The target is bacterial elongation factor P.

Target sequence: MIATDLKTGRIYQENGQPLQVIKYEHIKVSRGSANVKVRVRNLITGQVLDKGYIATAKVEDADVQTKTTQYLYNDGSYIFMDPTTFEQFSISEDVLGKAADFLIEGEKAIVQYFDGRPISVDLPASLVFEIQYTEPGYKGNTVTNVQKEATLTNGTVVKVPIFIKIGDKIKVDTRSGEYISKA

Starting minibinder, 63 residues: QNKSEYSKEELEEMLKAAFMALLFMSERYYENIGKNPKLAERARKGMERTIKEIIELAEEYNQ

Predicted starting complex, target first:
């Protein structure tokens, strides 16, 4: 494909790196300048980069596939199941990133593959967790938006409002790690 | 509402996957009971979620 094909959402590769276009701009001609400017996300590193190309520059397609999987358990590795073959496979903590902190046994996870290897994992946008430990809230707090640390039953620490107590269920944004609401 | 979201074939594949996940988590539960109670409890909760999913899928399949 060529650089003018790199509309928003298209995925291509450069130097073995899968790049997804998040913004496309066709630039008016300038001296020795690129005709196409794209803002891309590297799907392996998460970096956002700006790239410029001549409109007819050849770019290589990236073989990026997504598959819904299920998280099963952690036995020293994070074990997932392919829902078609039922094969169990592990995904490294590097690929999981923050998602590792919010895995729930039995929940769906969408895995993105590049050239047959997993490169990222997406969880449902919010999930419900139970509070295992948090300190009691104190009367007379001087700031109404004060938050405290809470440990979820999976061991992950999140910040919660002071009214949250042990045994409460909370909704957490799985991408930011932030408290959304009491569940 | 989601009655027509999935075909019967898709629901069958989802049910098969849910049953297999249940089997693997139950195996993990028994491997850890008496050895690692935290892992066993997490596996048990995973089994509960998966059983609920199976029931919901089966109800949708039979509509």
């Amino acid at each position: 494909m060529i650089a003018t094909d790199l509309k928003t959402g298209r995925i291509y590769q450069e130097n073995g790196q899968p790049l997804q276009v998040i913004k496309y701009e066709h630039i008016k001609v300038s001296r020795g300048s690129a005709n196409v400017k794209v803002r891309v996300r590297n799907l392996i590193t998460g970096q956002v980069l700006d790239k410029g190309y001549i409109a007819t520059a050849k770019v290589e397609d990236a073989d990026v596939q997504t598959k819904t999987t299920q998280y099963l358990y952690n036995d020293g590795s994070y074990i997932f199941m392919d829902p078609t073959t039922f094969e169990q496979f592990s995904i490294s903590e590097d690929v999981l990133g923050k998602a590792a902190d919010f895995l729930i046994e039995g929940e769906k996870a969408i895995v993105q593959y590049f050239d047959g290897r997993p490169i990222s994992v997406d969880l449902p946008a919010s999930l419900v967790f139970e509070i295992q430990y948090t300190e009691p809230g104190y009367k007379g707090n001087t700031v109404t938006n004060v938050q405290k640390e809470a440990t979820l039953t999976n061991g992950t620490v999140v910040k919660v409002p002071i009214f949250i107590k042990i045994g409460d269920k909370i909704k957490v944004d799985t991408r930011s790690g932030e408290y959304i609401s009491k569940a | 509402q989601n009655k027509s979201e999935y075909s019967k074939e898709e629901l069958e594949e989802m049910l098969k996957a849910a049953f297999m996940a249940l089997l693997f988590m139950s195996e993990r539960y028994y491997e850890n009971i008496g050895k690692n109670p935290k892992l066993a409890e997490r596996a048990r909760k995973g089994m509960e979620r998966t059983i609920k999913e199976i029931i919901e899928l089966a109800e949708e399949y039979n509509q």

All structures and binding outcomes here are computed predictions; none has been measured.

## Mutant 1: positions 28 and 42

The binder's substitutions are arginine 28 to glutamine and arginine 42 to isoleucine. Arg28, on helix 1, lies against target Tyr73 and forms a salt bridge with Asp75. Arg42, on helix 2, pairs with target Glu105, touches Asn154 and hydrogen-bonds to the Leu103 backbone.

The mutant is predicted to bind far worse than the starting design, which remains the running best. No reliable complex emerges. Neither replacement can form a salt bridge, a plausible cause, but their separate effects are unknown.

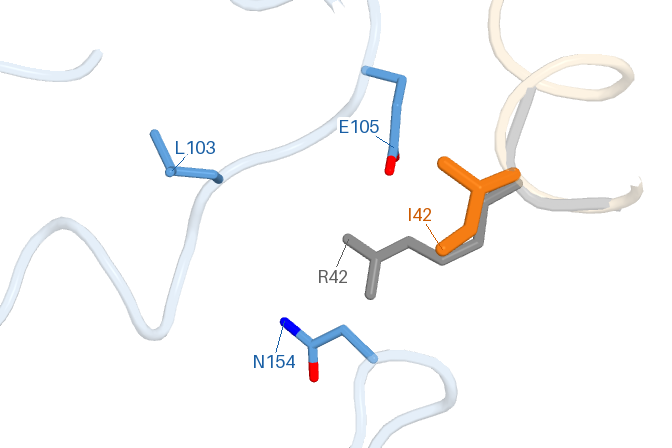
Arginine 42 (gray) to isoleucine (orange), overlaid on the earlier pose, with target Leu103, Glu105 and Asn154 in blue. In every panel, a dashed line is a polar contact in that particular model; some don't hold up in repeat predictions, and the text doesn't count them.

## Mutant 2: positions 16 and 28

On helix 1, lysine 16 goes to arginine and arginine 28 to glutamate. Lys16 rests on target Phe86, while Arg28 meets target Tyr73 and Asp75.

The result is a large predicted loss, with no dependable placement of the binder. The first substitution preserves charge, so suspicion falls on the second, which would put a negative charge near the target's acidic Asp75.

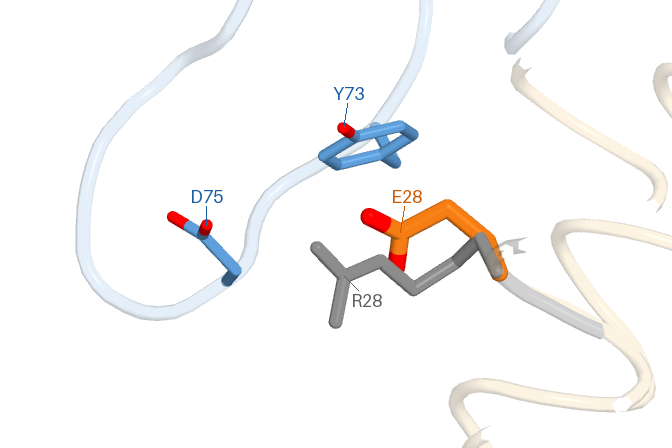
Arginine 28 to glutamate, overlaid on the earlier pose beside target Tyr73 and Asp75.

## Mutant 3: positions 24 and 53

This mutant changes phenylalanine 24 to tryptophan and glutamate 53 to aspartate. Phe24, on helix 1, sits among target Leu72, Met81, Phe86 and Gln88. Glu53, on helix 2, forms a salt bridge with target Lys108.

It underperforms badly in silico, and its binding mode is uncertain. Tryptophan may be too bulky for the site, and aspartate, one carbon shorter than glutamate, may struggle to reach the lysine.

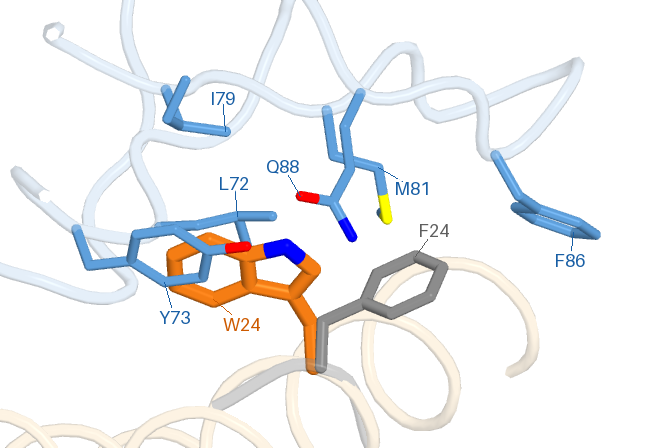
Phenylalanine 24 to tryptophan, overlaid on the earlier pose among target Leu72, Met81, Phe86 and Gln88.

## Mutant 4: positions 16 and 24

Lysine 16 to arginine is now paired with phenylalanine 24 to tryptophan. Both original residues touch target Phe86.

This combination is predicted to bind worse. Arg16 only grazes Phe86, while Trp24 contacts target Leu72, Met81 and Gln88 and hydrogen-bonds to the Phe86 backbone. Poorer packing against Phe86 may outweigh the new bond. Because a complex still forms in the model, the deeper losses of mutants 2 and 3 probably involve the binder's Glu28 and Asp53.

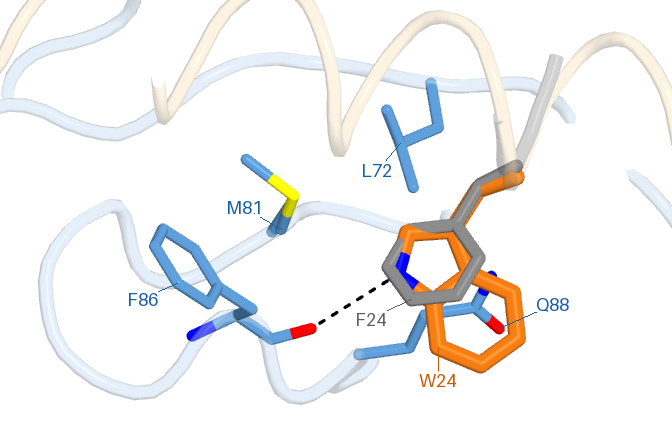
Phenylalanine 24 to tryptophan, with target Leu72, Met81, Phe86 and Gln88.

## Mutant 5: positions 18 and 25

Helix 1 takes alanine 18 to aspartate and methionine 25 to leucine. Ala18 just brushes target Gln70, and Met25 lies over target Glu105 and Gly106.

The mutant outperforms the starting design in silico and becomes the running best, carrying both substitutions forward. Asp18 hydrogen-bonds to target Gln70 and forms a salt bridge with Lys108. Leu25 keeps target Glu105 and trades Gly106 for Leu72, although binder Ala21 loosens from target Met81. The added charge pair, the leucine-to-leucine contact or both could explain the gain.

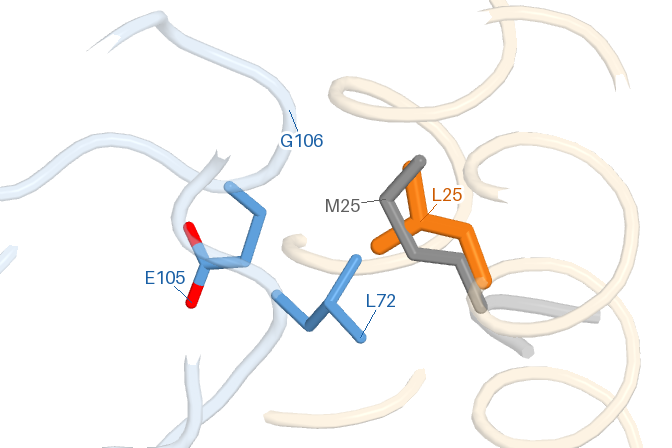
Methionine 25 to leucine, with target Leu72, Glu105 and Gly106.

## Mutant 6: positions 25 and 46

Next come leucine 25 to aspartate and glycine 46 to proline. Leu25 contacts target Leu72 and Glu105, and Gly46, on helix 2, lightly touches that same glutamate.

Predicted binding is far worse, with no trustworthy arrangement of the two chains. Aspartate would place a negative charge between a hydrophobic residue and an acidic one. Proline lacks the backbone hydrogen needed for helical bonding and may distort helix 2.

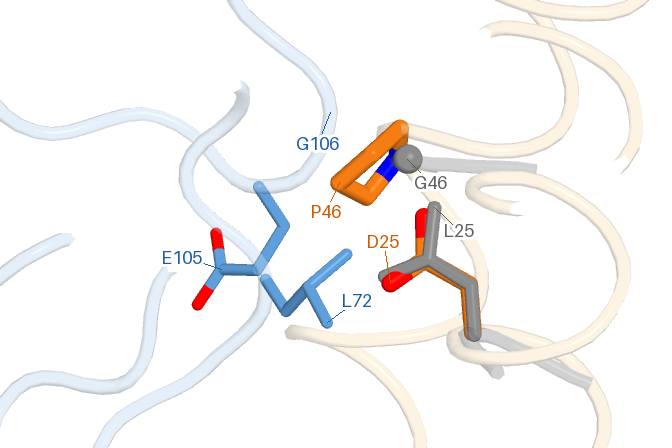
Leucine 25 to aspartate and glycine 46 to proline, overlaid on the earlier pose near target Leu72, Glu105 and Gly106.

## Mutant 7: positions 21 and 49

The substitutions are alanine 21 to arginine and arginine 49 to valine. Ala21, on helix 1, skims target Gln70, Leu72 and Met81. Arg49, on helix 2, lies along target Ile104 and Glu107 and hydrogen-bonds to the Glu105 backbone.

A large predicted loss follows, and the new contacts cannot be assigned. Arginine may crowd a space that suits alanine, while valine's side chain cannot supply the hydrogen bond.

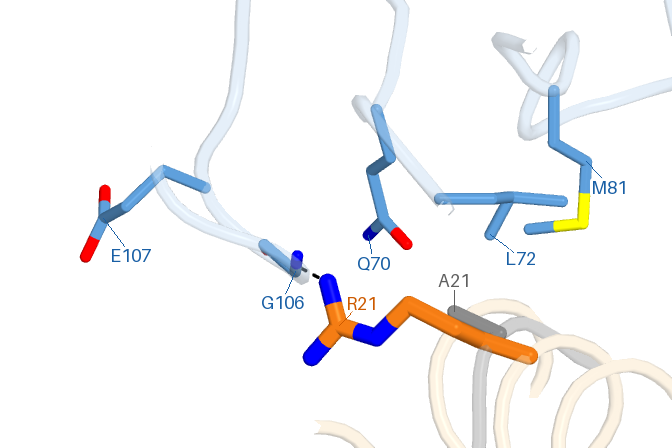
Alanine 21 to arginine, with target Gln70, Leu72 and Met81.

## Mutant 8: positions 38 and 45

On helix 2, lysine 38 changes to glutamate and lysine 45 to arginine. Lys38 scarcely reaches target Gln132, whereas Lys45 forms a salt bridge with target Glu130.

Predicted binding is about the same, so neither substitution is kept. Glu38 has no lasting target contact, and Arg45 preserves the bridge while touching target Thr153. Position 38 appears peripheral, and either positive side chain seems to serve at 45.

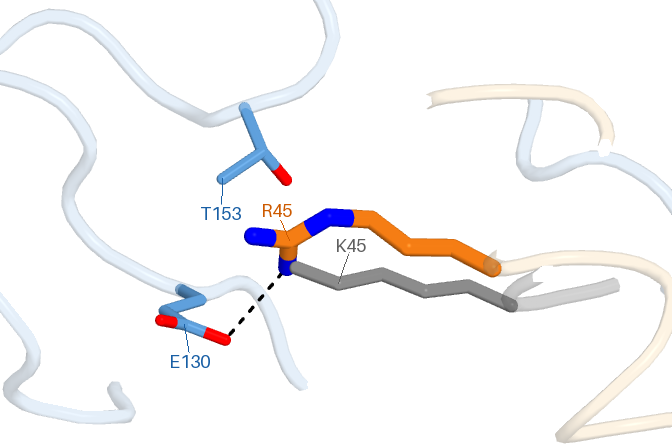
Lysine 45 to arginine, with target Glu130 and Thr153.

## Mutant 9: positions 17 and 42

Here alanine 17 goes to isoleucine and arginine 42 to glutamate. Ala17, on helix 1, sits against target Pro83. Arg42 pairs with target Glu105 and touches Asn154.

The mutant is predicted to bind far worse and cannot be placed reliably. Reversing the charge at 42 probably turns attraction to Glu105 into repulsion, and branched isoleucine may fit poorly against Pro83.

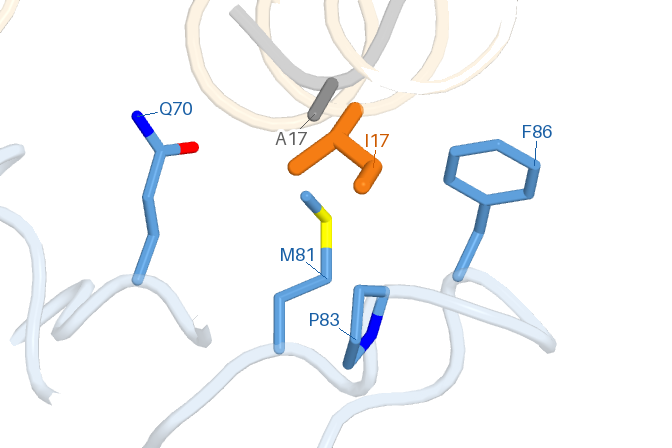
Alanine 17 to isoleucine, with target Gln70, Met81, Pro83 and Phe86.

## Mutant 10: positions 18 and 28

This pair is aspartate 18 to alanine and arginine 28 to glutamate. Asp18 engages target Gln70 and Lys108. In the running best, Arg28 rests on target Tyr73 without its original salt bridge.

In silico, the mutant underperforms by a wide margin, yielding no credible complex. Alanine gives up Asp18's polar bonds, but the starting design docks with alanine there. Repulsion between binder Glu28 and target Asp75 is therefore the stronger suspect, as in mutant 2.

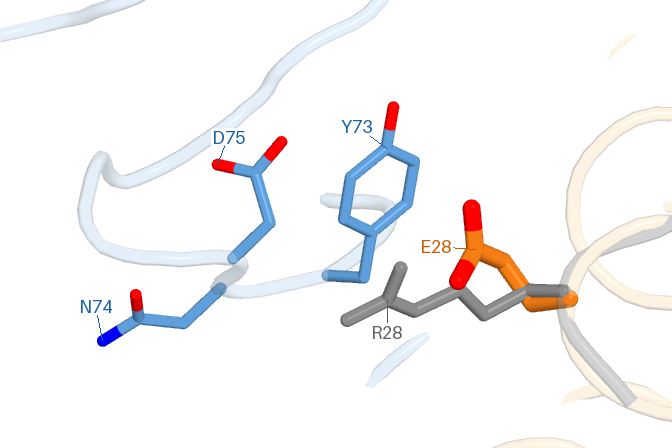
Arginine 28 to glutamate, overlaid on the earlier pose near target Tyr73, Asn74 and Asp75.

## Mutant 11: positions 18 and 20

Aspartate 18 to asparagine comes with methionine 20 to serine. Asp18 bonds to target Gln70 and Lys108, and Met20, also on helix 1, covers target Met81 and Phe86.

The predicted loss is large, leaving the interface unresolved. Asparagine retains aspartate's shape but not its charge, and small, polar serine is unlikely to replace methionine on a hydrophobic patch. Either could be responsible.

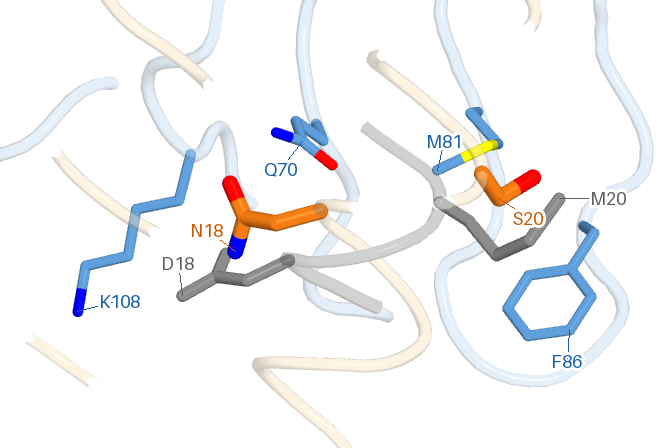
Methionine 20 to serine and aspartate 18 to asparagine, with target Gln70, Met81, Phe86 and Lys108.

## Mutant 12: positions 17 and 18

Two neighbors change: alanine 17 to methionine and aspartate 18 to tyrosine. Ala17 meets target Pro83, and Asp18 engages target Gln70 and Lys108.

This design is predicted to bind much worse, with no convincing docked structure. Two larger side chains may hold helix 1 away from the target, and tyrosine cannot maintain the salt bridge.

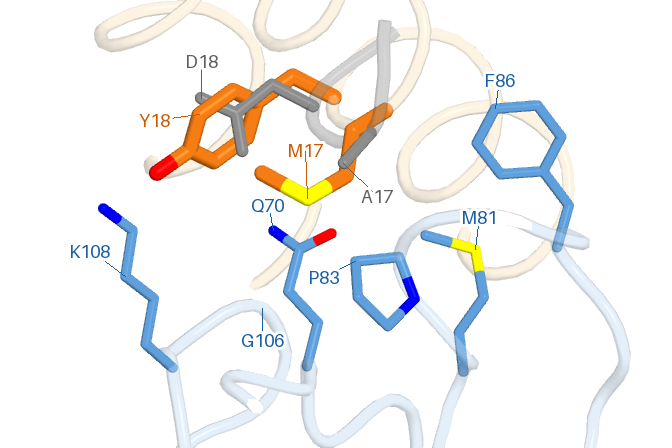
Alanine 17 to methionine and aspartate 18 to tyrosine, with target Gln70, Pro83 and Lys108.

## Mutant 13: positions 17 and 28

The substitutions are alanine 17 to aspartate and arginine 28 to lysine. The old residues touch target Pro83 and Tyr73, respectively.

The mutant underperforms the running best in silico. Asp17 makes only glancing contact with target Gln70, Met81, Pro83 and Phe86. Lys28 keeps Tyr73 and forms a salt bridge with target Asp75, which binder Leu39 now also touches. A charge at 17, in largely nonpolar surroundings, probably costs more than these additions return.

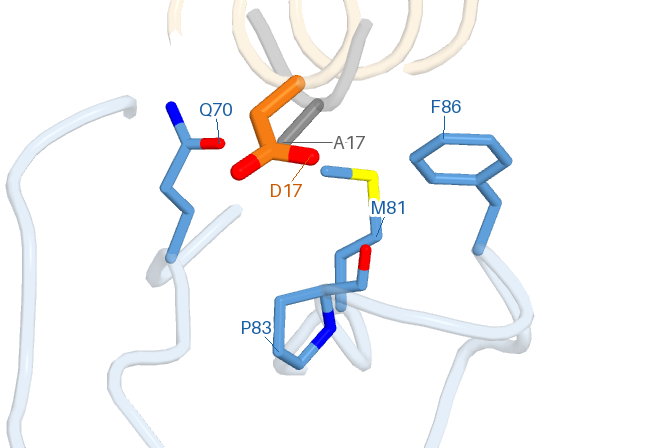
Alanine 17 to aspartate, with target Gln70, Met81, Pro83 and Phe86.

## Mutant 14: positions 31 and 50

Glutamate 31 goes to lysine on helix 1, and threonine 50 to valine on helix 2. Glu31 has no consistent partner on the target, and Thr50 only brushes target Gly106.

The outcome is a predicted gain, and both substitutions enter the running best. Val50 settles against Gly106, while Lys31 still lacks a regular partner. Valine swaps threonine's hydroxyl for a methyl, which may suit the surface a glycine leaves open, though an indirect contribution from Lys31 cannot be excluded.

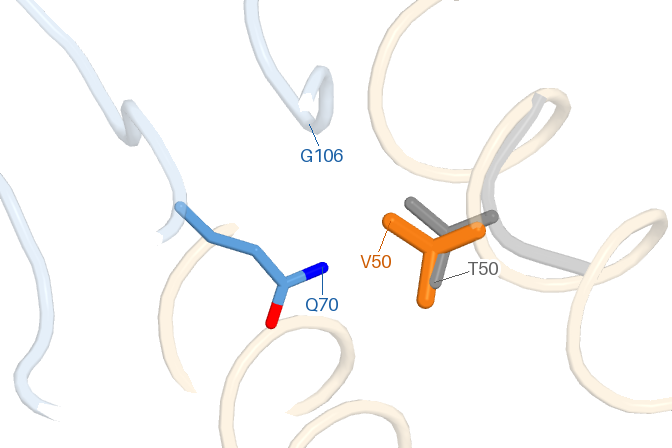
Threonine 50 to valine, with target Gln70 and Gly106.

## Mutant 15: positions 21 and 49

Now alanine 21 changes to proline and arginine 49 to histidine. Ala21 lightly contacts target Gln70, Leu72 and Met81. Arg49 spans target Ile104 and Glu107 and bonds to the Glu105 backbone.

Binding is predicted to be far worse. Pro21 presses on target Met81, and His49 touches target Ile104, Gly106 and Glu107, hydrogen-bonding to Glu107 instead of Glu105. Meanwhile, binder Ala17, Asp18 and Met20 lose their respective contacts with target Pro83, Gln70 and Met81. That pattern suggests proline disturbs helix 1, although histidine may share the blame.

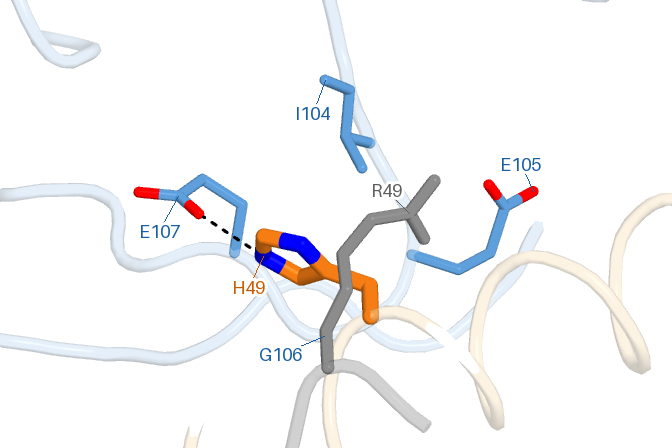
Arginine 49 to histidine, with target Ile104, Glu105, Gly106 and Glu107.

## Mutant 16: positions 15 and 28

Helix 1 receives leucine 15 to isoleucine and arginine 28 to alanine. Leu15 makes no sustained target contact, and Arg28 leans on target Tyr73.

The mutant is predicted to bind better and becomes the running best with both substitutions. Ile15 stays out of the interface, and Ala28 still touches Tyr73. Elsewhere, binder Lys16 gains contact with target Phe86, binder Leu39 meets target Asp75, and binder Arg42 regains its hydrogen bond to the target's Leu103 backbone. A smaller residue at 28 may let the helices seat better, though its effect is not isolated. Since Arg28 appears dispensable, mutant 1 more likely suffers from losing Arg42.

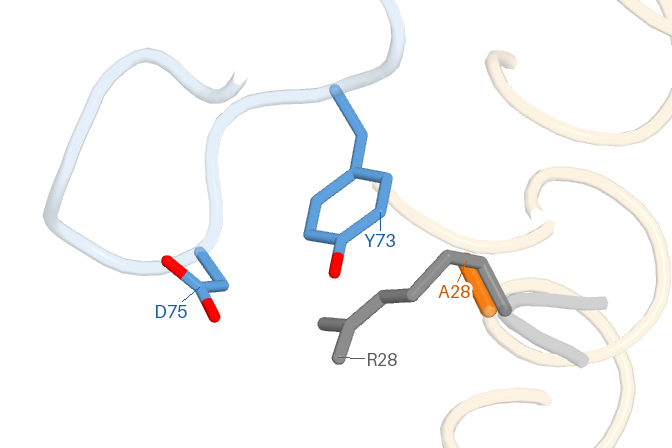
Arginine 28 to alanine, with target Tyr73 and Asp75.

## Mutant 17: positions 24 and 39

Phenylalanine 24 to asparagine accompanies leucine 39 to isoleucine. Phe24 nestles against target Leu72, Met81 and Gln88, and Leu39, on helix 2, against target Asp75.

This brings a large predicted loss. Asn24 keeps Leu72 and hydrogen-bonds to Gln88 but gives up Met81. Ile39 merely skims target Asn74 and Asp75, and binder Lys16 loses target Phe86. As in mutant 4, a new hydrogen bond seems a poor exchange for well-fitted hydrophobic packing.

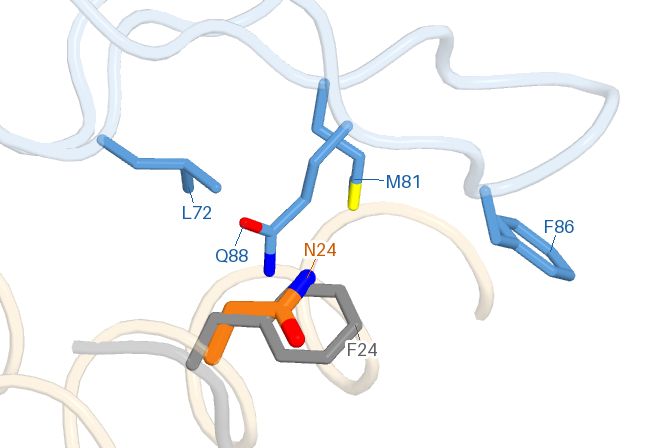
Phenylalanine 24 to asparagine, with target Leu72, Met81, Phe86 and Gln88.

## Mutant 18: positions 42 and 49

The substitutions are arginine 42 to glutamate and arginine 49 to glutamate. Arg42 engages target Glu105, Asn154 and the Leu103 backbone, and Arg49 meets target Ile104 and the Glu105 backbone.

The mutant underperforms severely in silico, with no well-defined complex. Glutamate side chains cannot donate hydrogen bonds to backbone carbonyls, and both would probably be repelled by target Glu105.

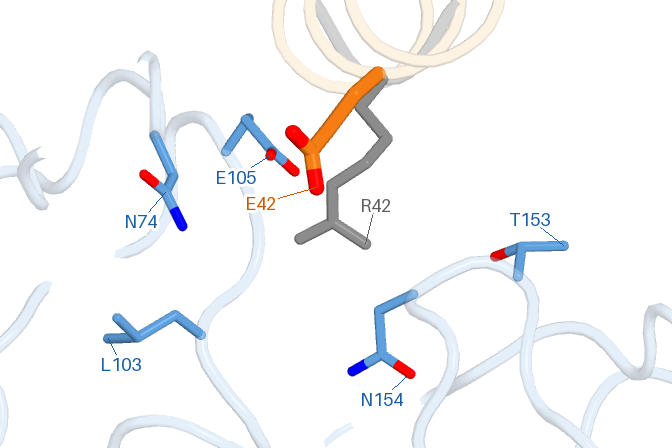
Arginine 42 to glutamate, overlaid on the earlier pose near target Leu103, Glu105 and Asn154.

## What the predictions favor

The overall best is mutant 16, predicted to bind far better than the starting design. It carries leucine 15 to isoleucine, alanine 18 to aspartate, methionine 25 to leucine, arginine 28 to alanine, glutamate 31 to lysine and threonine 50 to valine.

Final sequence: QNKSEYSKEELEEMIKADFMALLFLSEAYYKNIGKNPKLAERARKGMERVIKEIIELAEEYNQ

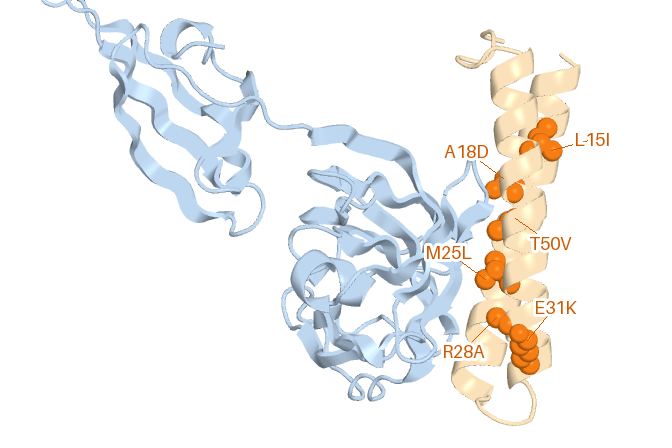
The final complex, with the target pale blue, the binder pale orange and side chains that differ from the start as orange spheres.

Because the substitutions come in pairs, preferences at single positions are inferences. On helix 1, the predictions favor fitted hydrophobic side chains: Met20, Phe24 and Leu25 cover the target's strand residues Leu72, Met81 and Phe86, with binder Lys16 also on Phe86. Small residues suit positions 17, 21 and 28. Aspartate suits 18, where it hydrogen-bonds to target Gln70, although its salt bridge is absent from the final model.

On helix 2, the predictions favor arginines at 42 and 49 to engage the target loop from Leu103 to Glu105. They are supported by a positive residue at 45 for target Glu130, glutamate at 53 for target Lys108, leucine at 39 against target Asp75 and valine at 50 against target Gly106.

The predictions argue against negative charge at binder positions 17, 25, 28, 42 and 49, bulky residues at 17, 18 and 21, tryptophan at 24, small polar residues at 20 and 24, and proline within either helix.